The target was a cation-transporting ATPase from Pseudonocardiaceae.

Target sequence: MSTASYTVTGMTCQHCVASVTEEIGEIAGVTDVAVDLPTGAVTVTSDDEISPDAVRDAVHEAGYQLV

Starting nanobody (VHH), numbered sequentially along the chain: EVQLVESGGGVVQPGGSLRLSCAASGFLIRHHRMYWYRQAAGIERELIASINSRGRRRYVDSVKGRFTISRDNSENTMYLQMNSLRAEDTGLYYCARGKLEYDGGIITLRKDFEYWGQGTLVTVSS

Here is the predicted structure of the unmutated complex.
Amino acid sequence: MSTASYTVTGMTCQHCVASVTEEIGEIAGVTDVAVDLPTGAVTVTSDDEISPDAVRDAVHEAGYQLV
Amino acid sequence: EVQLVESGGGVVQPGGSLRLSCAASGFLIRHHRMYWYRQAAGIERELIASINSRGRRRYVDSVKGRFTISRDNSENTMYLQMNSLRAEDTGLYYCARGKLEYDGGIITLRKDFEYWGQGTLVTVSS
């Protein structure tokens, strides 16, 4: 089990967060995603360590930016 | 309350076509990744297609080129166009949306599906 933290910019509403959360959840091995809307903080829990590039691609797919 | 209602299933010959619908209420489908699953008798549900909030579509290899997922945001309805149907496509077809928990400004996704429709039966027989 691995846990990693990221910051996402551009999320201004709950459905924006829903999109980011859902796209990160599609990364193979991810079991939990938690997003704090006020700060943009994202915590990803996975079976194995996942690539920061995979997280960046998922955030970009949702329409937002990884810091 | 989130609700999903599938329709459009029926009996069709091999090589035939069907269009399934998934009517959603309690949320706007434009903001979510939506899924189609199917379940043959005695087998676990299998994911077959998804469409994300930006409209990007994904398919498993067994349906690529034959099935098309789409949605109409004004009708809050997702569709699955199924062409070139085969006997192995027979099963109960479900649409689904992921479970999101909201607590004190934190939004959490656990990797399971809470919201499912009742399913619509597709039978492909000669």
């Amino acid at each position: 089990m691995s846990t990693a933290s990221y910051t996402v910019t551009g999320m201004t509403c709950q459905h924006c967060v829903a999109s980011v959360t859902e796209e990160i959840g599609e990364i193979a091995g991810v079991t939990d995603v938690a997003v704090d809307l006020p700060t943009g903080a994202v915590t990803v829990t996975s079976d194995d360590e996942i690539s920061p590039d995979a997280v960046r691609d998922a955030v970009h797919e949702a329409g937002y930016q990884l810091v | 309350e989130v609700q999903l209602v599938e329709s459009g299933g029926g009996v069709v010959q091999p090589g035939g076509s069907l269009r399934l619908s998934c009517a959603a209420s309690g949320f706007l489908i434009r903001h979510h990744r939506m899924y189609w699953y199917r379940q043959a008798a005695g087998i676990e549900r299998e994911l077959i297609a998804s469409i994300n909030s930006r409209g990007r579509r994904r398919y498993v290899d067994s349906v690529k080129g034959r099935f098309t997922i789409s949605r109409d945001n004004s009708e809050n309805t997702m569709y699955l166009q199924m062409n070139s149907l085969r006997a192995e496509d027979t099963g109960l077809y479900y649409c689904a949306r992921g479970k999101l928990e909201y607590d004190g400004g934190i939004i959490t996704l656990r990797k399971d599906f809470e919201y499912w429709g009742q399913g619509t039966l597709v039978t492909v027989s000669s």

Every structure and binding outcome described here was predicted by computation, and none was measured.

## Variant 1: position 111

Swapping Lys111 to Arg in the binder's CDR3 gave an interface predicted to be less stable. Lysine had hydrogen-bonded to the backbone of target Gly25 and rested against target Thr31, pairing with its backbone. The variant could not be placed reliably on the target, so no contacts were available to explain the loss. The starting sequence remained the working design.

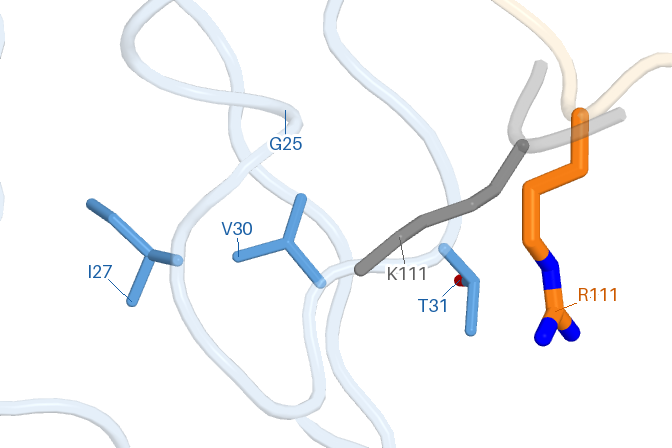
Binder Lys111 to Arg, with the old side chain in gray, the new in orange, and target Gly25, Ile27, Val30 and Thr31 in blue. Here and below, any dashes link polar atoms that lie close in one sampled model; a bond that most other predictions lack is treated as absent in the text.

## Variant 2: position 31

For His31 to Tyr in CDR1, predicted binding held steady. Both rings lay against target His15, and the backbone hydrogen bond to target Ser19 persisted. The larger ring found no new partner, and histidine stayed.

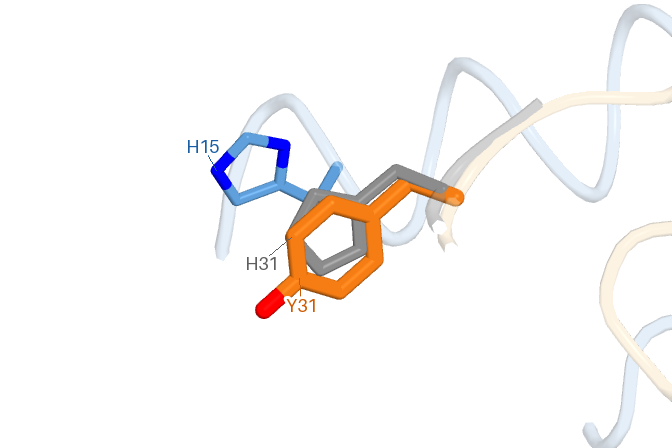
Binder His31 to Tyr beside target His15.

## Variant 3: position 33

The computed binding outlook for Arg33 to Ala in CDR1 was negative. Arginine had engaged three glutamates on a target helix, through a backbone hydrogen bond to Glu22, a salt bridge to Glu23 and packing against Glu26. Removing a long, positive side chain from this acidic patch plausibly caused the loss, although the variant gave no dependable bound structure to confirm it. Arginine was retained.

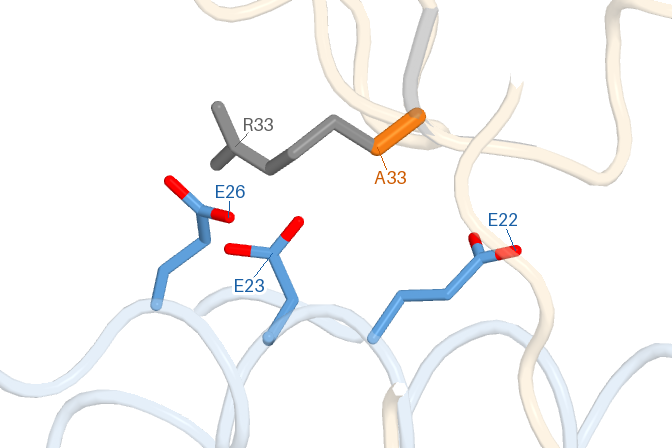
Binder Arg33 to Ala, laid onto the earlier design's pose, with target Glu22, Glu23 and Glu26.

## Variant 4: position 58

After Arg58 to Glu in CDR2, the modelled interface was about as stable as before. Arginine had made no consistent contact, while glutamate put a negative charge near target Glu26. Any repulsion was apparently too weak to matter, and the swap was not kept.

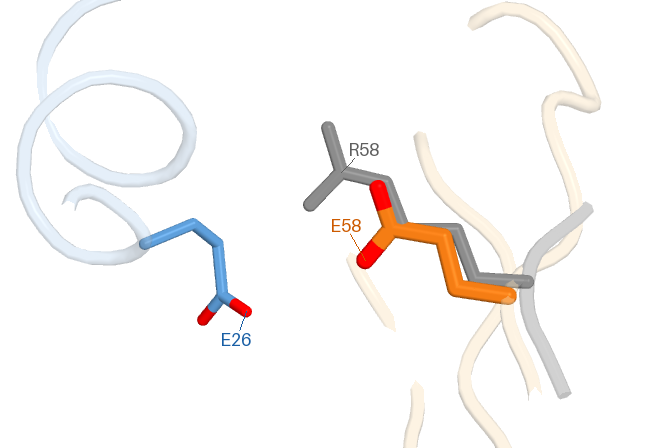
Binder Arg58 to Glu near target Glu26.

## Variant 5: position 98

For Gly98 to Arg in CDR3, predicted binding was much higher. Glycine had no lasting contact with the target, whereas arginine formed a salt bridge with target Glu26 and a hydrogen bond to the backbone of target Gly25. Its reach and positive charge probably let it use a part of the acidic helix that glycine could not.

Elsewhere, binder Leu109 gained packing against target Glu22, and binder Lys111 gave up its own bond to target Gly25. This variant became the working design.

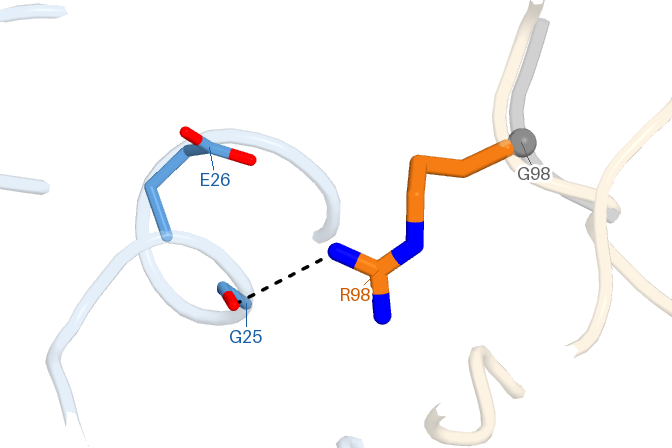
Binder Gly98 to Arg with target Gly25 and Glu26.

## Variant 6: position 111

With Arg98 now in the binder, Lys111 to Arg had a positive predicted binding outlook. Arginine preserved the backbone pairing and packing with target Thr31 and added a salt bridge to Asp47 in a target loop. The swap was carried forward.

The same swap had fared worse in the starting design, which differed only at binder position 98. One reading is that once Arg98 had taken over the bond to target Gly25, the side chain at 111 was free to serve another partner.

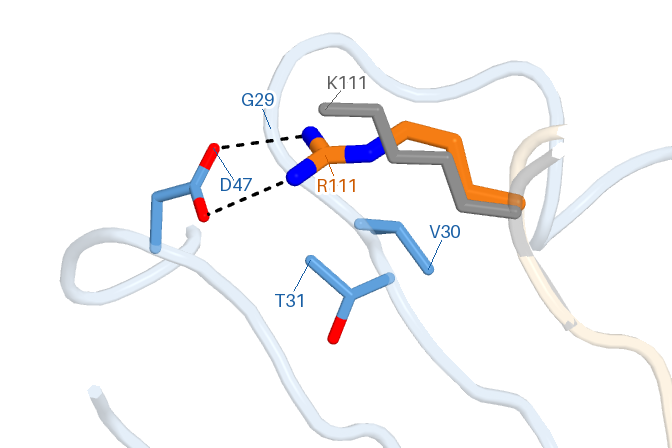
Binder Lys111 to Arg with target Gly29, Val30, Thr31 and Asp47.

## Variant 7: position 33

The interface after Arg33 to Tyr was predicted to be less stable. Tyrosine kept the backbone bond to target Glu22 and lay against target Glu22, Glu23 and Glu26, but the salt bridge was gone. Binder Asn52 also switched from packing against target Glu23 to hydrogen-bonding with it. Together with the alanine result, this suggested that the position needed positive charge and that bulk could not replace it. Arginine stayed.

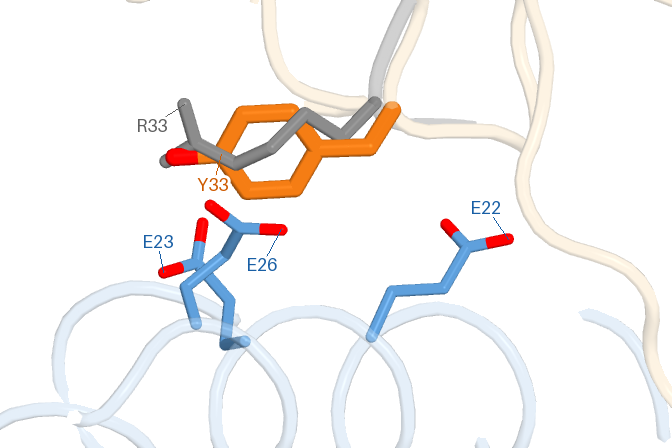
Binder Arg33 to Tyr against target Glu22, Glu23 and Glu26.

## Variant 8: position 107

For Ile107 to Val in CDR3, computed binding was essentially unchanged. The shorter side chain lost touch with target Gln14 but still met target Val17, and the backbone stayed paired with target Val35. The Gln14 contact therefore seemed dispensable. The working design kept isoleucine.

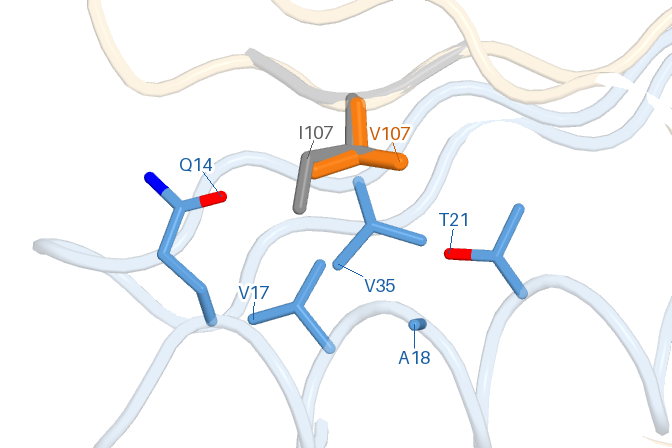
Binder Ile107 to Val among target Gln14, Val17, Ala18, Thr21 and Val35.

## Variant 9: position 31

The predicted outlook for His31 to Phe was neutral. Like histidine and tyrosine, phenylalanine leaned on target His15 and kept the backbone bond to target Ser19. Polar atoms on the ring appeared to contribute little, and the swap was set aside.

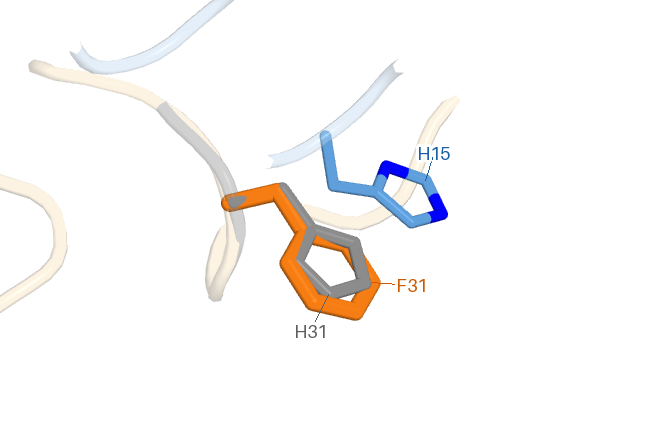
Binder His31 to Phe beside target His15.

## Variant 10: position 109

Leu109 to Arg in CDR3 left the modelled interface far less stable. Leucine had nestled against target Thr21, Glu22 and Val33, where the helix met a strand. Arginine kept the Thr21 contact and the backbone pairing with Val33, touched target Gly25 and formed a salt bridge with target Glu26, but it no longer packed against Glu22 or Val33.

Binder Arg98 also lost its bond to target Gly25, and binder Leu100 its contact with target Thr21. The new salt bridge apparently could not pay for the disturbed packing, so leucine was retained.

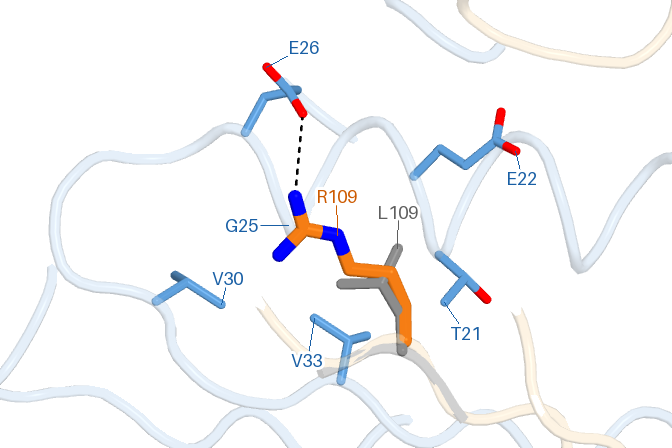
Binder Leu109 to Arg with target Thr21, Glu22, Gly25, Glu26, Val30 and Val33.

## Variant 11: position 53

For Ser53 to His in CDR2, expected binding stayed level. Serine's hydrogen bond to target Ser19 gave way to packing against target Ser19 and Ala62 and a bond to the Ala62 backbone. Binder Arg54 meanwhile lost contact with target Gly63. The gains and losses seemed to cancel, and serine stayed.

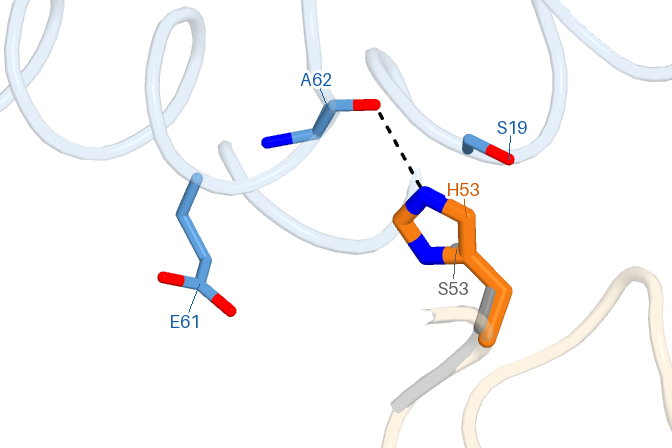
Binder Ser53 to His with target Ser19, Glu61 and Ala62.

## Variant 12: position 111

The computed binding outlook for Arg111 to Leu was strongly negative. Leucine lay against target Gly25, Val30 and Thr31, but lost both the salt bridge to target Asp47 and the backbone pairing with Thr31. The damage spread through CDR3, as binder Arg98, Leu100 and Leu109 lost contacts with target Gly25, Thr21 and Glu22, respectively. Arg111 probably anchored this end of the loop, and it was kept.

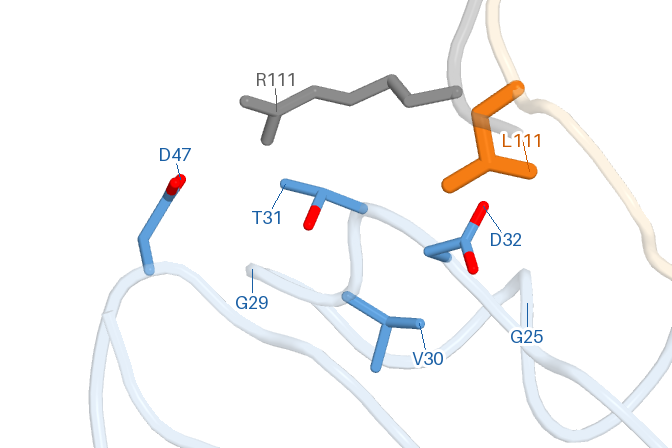
Binder Arg111 to Leu with target Gly25, Val30, Thr31 and Asp47 among the residues drawn.

## Variant 13: position 35

After Tyr35 to Asn in CDR1, the interface was predicted to be as stable as before. Tyrosine had packed against and hydrogen-bonded to target Glu26, while asparagine made no persistent contact. Binder Arg33 gained packing against target Glu22, which may have compensated, and Glu26 still had binder Arg33 and Arg98 as partners. The swap was not adopted.

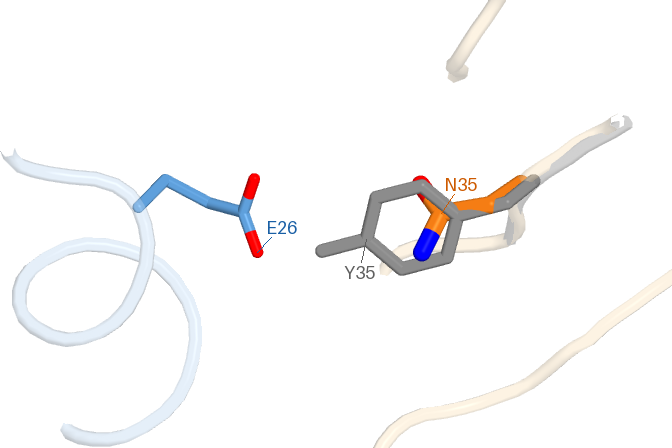
Binder Tyr35 to Asn near target Glu26.

## Variant 14: position 102

For Tyr102 to Arg in CDR3, modelled binding was steady. Arginine preserved the packing against target Gln14 and added a hydrogen bond to it. Such a bond may gain little when it merely replaces bonds to water. Tyrosine remained.

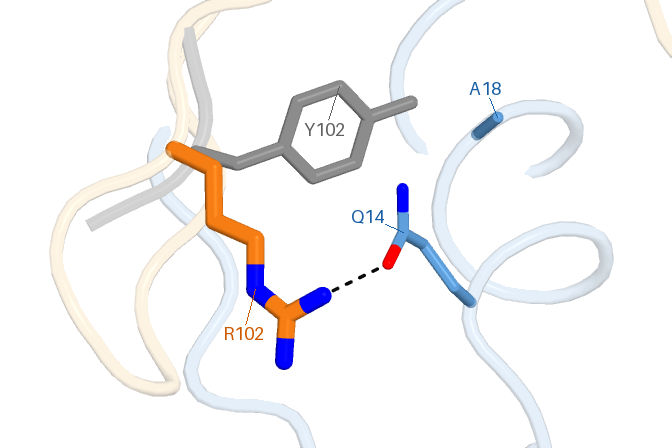
Binder Tyr102 to Arg with target Gln14 and Ala18.

## Variant 15: position 106

Ile106 to Leu in CDR3 had a neutral predicted outlook. Both isomers rested against target Asp36, suggesting that this contact was insensitive to where the side chain branched. The working design was unchanged.

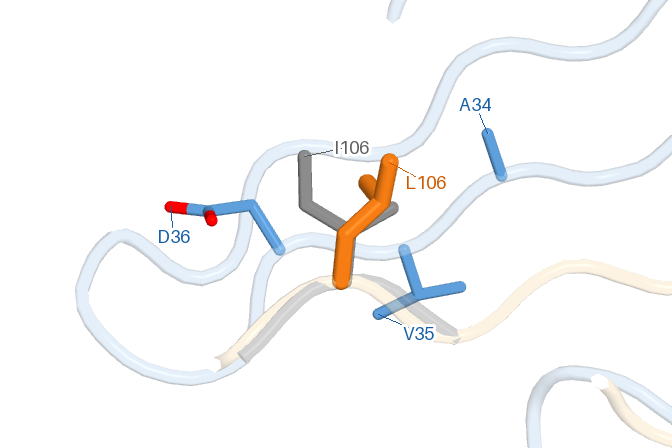
Binder Ile106 to Leu along target Ala34, Val35 and Asp36.

## Variant 16: position 31

The computed interface after His31 to Asn was about equally stable. Asparagine still touched target His15, although the backbone bond to target Ser19 disappeared. Neither that bond nor an aromatic ring appeared essential here, and histidine again stayed.

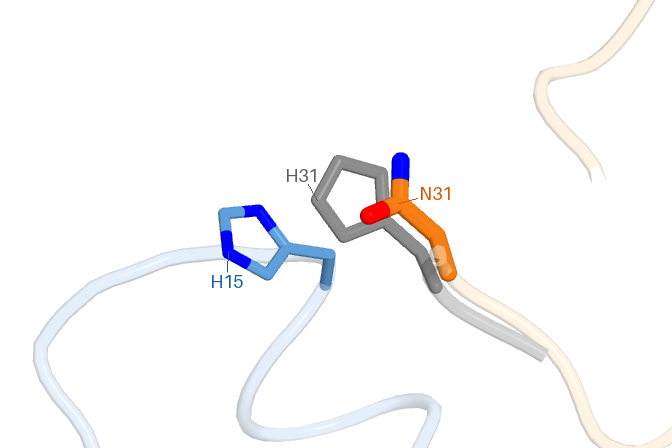
Binder His31 to Asn beside target His15.

## Variant 17: position 112

For Asp112 to Gly in CDR3, predicted binding was higher. Neither residue made a sustained contact with the target, so the contacts did not explain the gain. Removing a negative charge may have suited the acidic target, or glycine may have eased the backbone next to binder Arg111. The swap joined the working design.

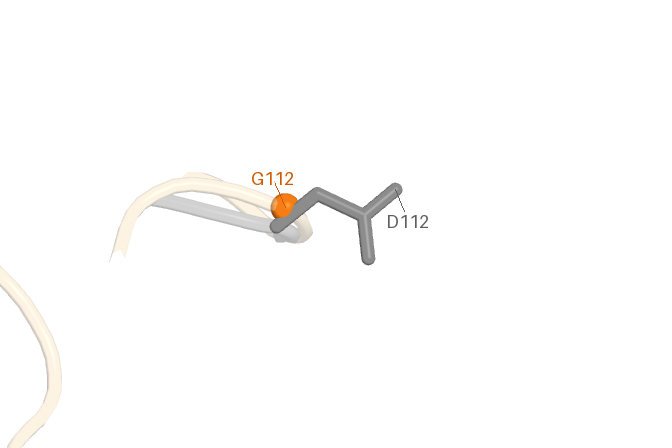
Binder Asp112 to Gly, with no target residue close enough to be drawn.

## Variant 18: position 105

The modelled binding outlook for Gly105 to Asp in CDR3 was neutral. Backbone pairing with target Leu37 survived, and the new side chain met target Pro38. The position seemed to have room for a small acidic residue without benefiting from it, and glycine was retained.

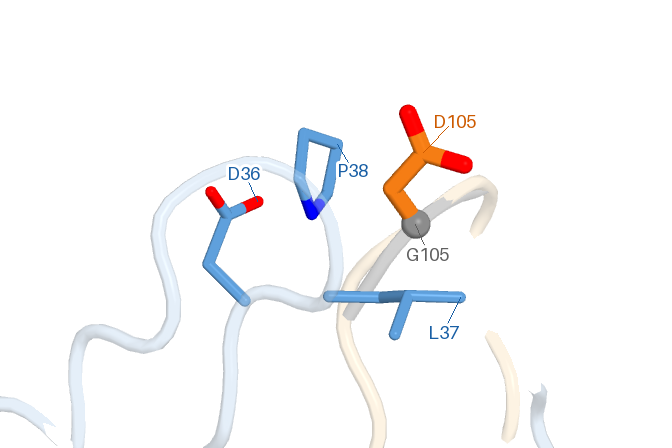
Binder Gly105 to Asp with target Asp36, Leu37 and Pro38.

## Variant 19: position 109

After Leu109 to Asp, the interface was predicted to be much less stable. Aspartate held on to target Thr21 and the backbone of target Val33, but lost the packing against target Glu22. As with arginine here, binder Arg98 lost its bond to target Gly25 and binder Leu100 came away from target Thr21. Since both charges did badly, the likeliest cause was the loss of leucine's nonpolar fit. The swap was rejected.

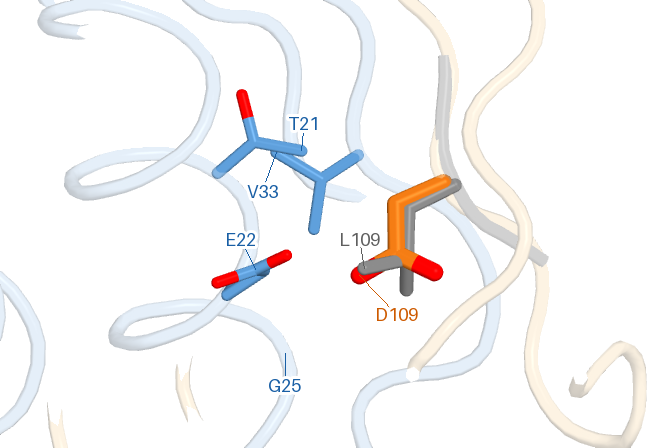
Binder Leu109 to Asp with target Thr21, Glu22, Gly25 and Val33.

## The resulting design

The best design overall carried Gly98 to Arg, Lys111 to Arg and Asp112 to Gly. It was predicted to bind far better than the start, and its interface was modelled with confidence.

Final sequence: EVQLVESGGGVVQPGGSLRLSCAASGFLIRHHRMYWYRQAAGIERELIASINSRGRRRYVDSVKGRFTISRDNSENTMYLQMNSLRAEDTGLYYCARRKLEYDGGIITLRRGFEYWGQGTLVTVSS

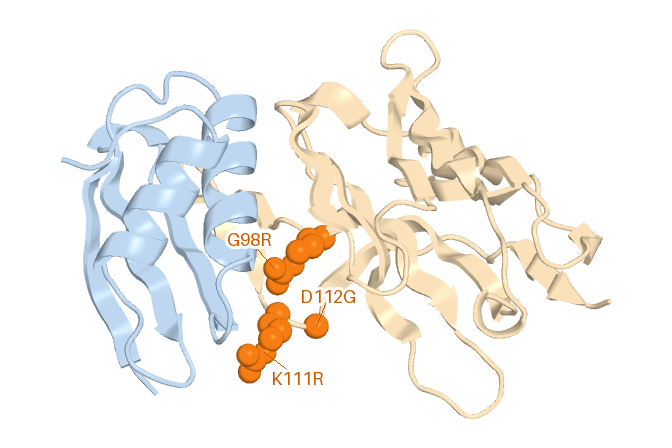
The whole final complex, with the target in pale blue, the binder in pale orange and the side chains that differ from the start as orange spheres.

## What the target wanted

The predictions favored a CDR3 running along the target's strand, with binder Gly105, Ile107, Leu109 and Arg111 pairing backbone to backbone with target Leu37, Val35, Val33 and Thr31, respectively. Nonpolar side chains at binder positions 100, 107 and 109 covered the neighboring helix. Valine served as well as isoleucine at 107, while leucine far outperformed either charged replacement at 109.

They also favored arginines placed near the target's acidic groups: binder Arg33 at target Glu23, Arg98 at target Gly25 and Glu26, and, once Arg98 was present, Arg111 at target Asp47. In the final model Arg98 retained only its bond to the Gly25 backbone, so its salt bridge was the less certain contribution. Binder Arg56 and Arg110 formed salt bridges with target Glu61 and Asp32, though neither was varied. Glycine was preferred to aspartate at binder position 112.

Binder positions 31, 35, 53, 58, 102, 105 and 106 tolerated the swaps tried without a predicted gain. The predictions argued against trading Arg33 for a neutral residue, putting a charge at 109, or replacing Arg111 with a nonpolar side chain such as leucine.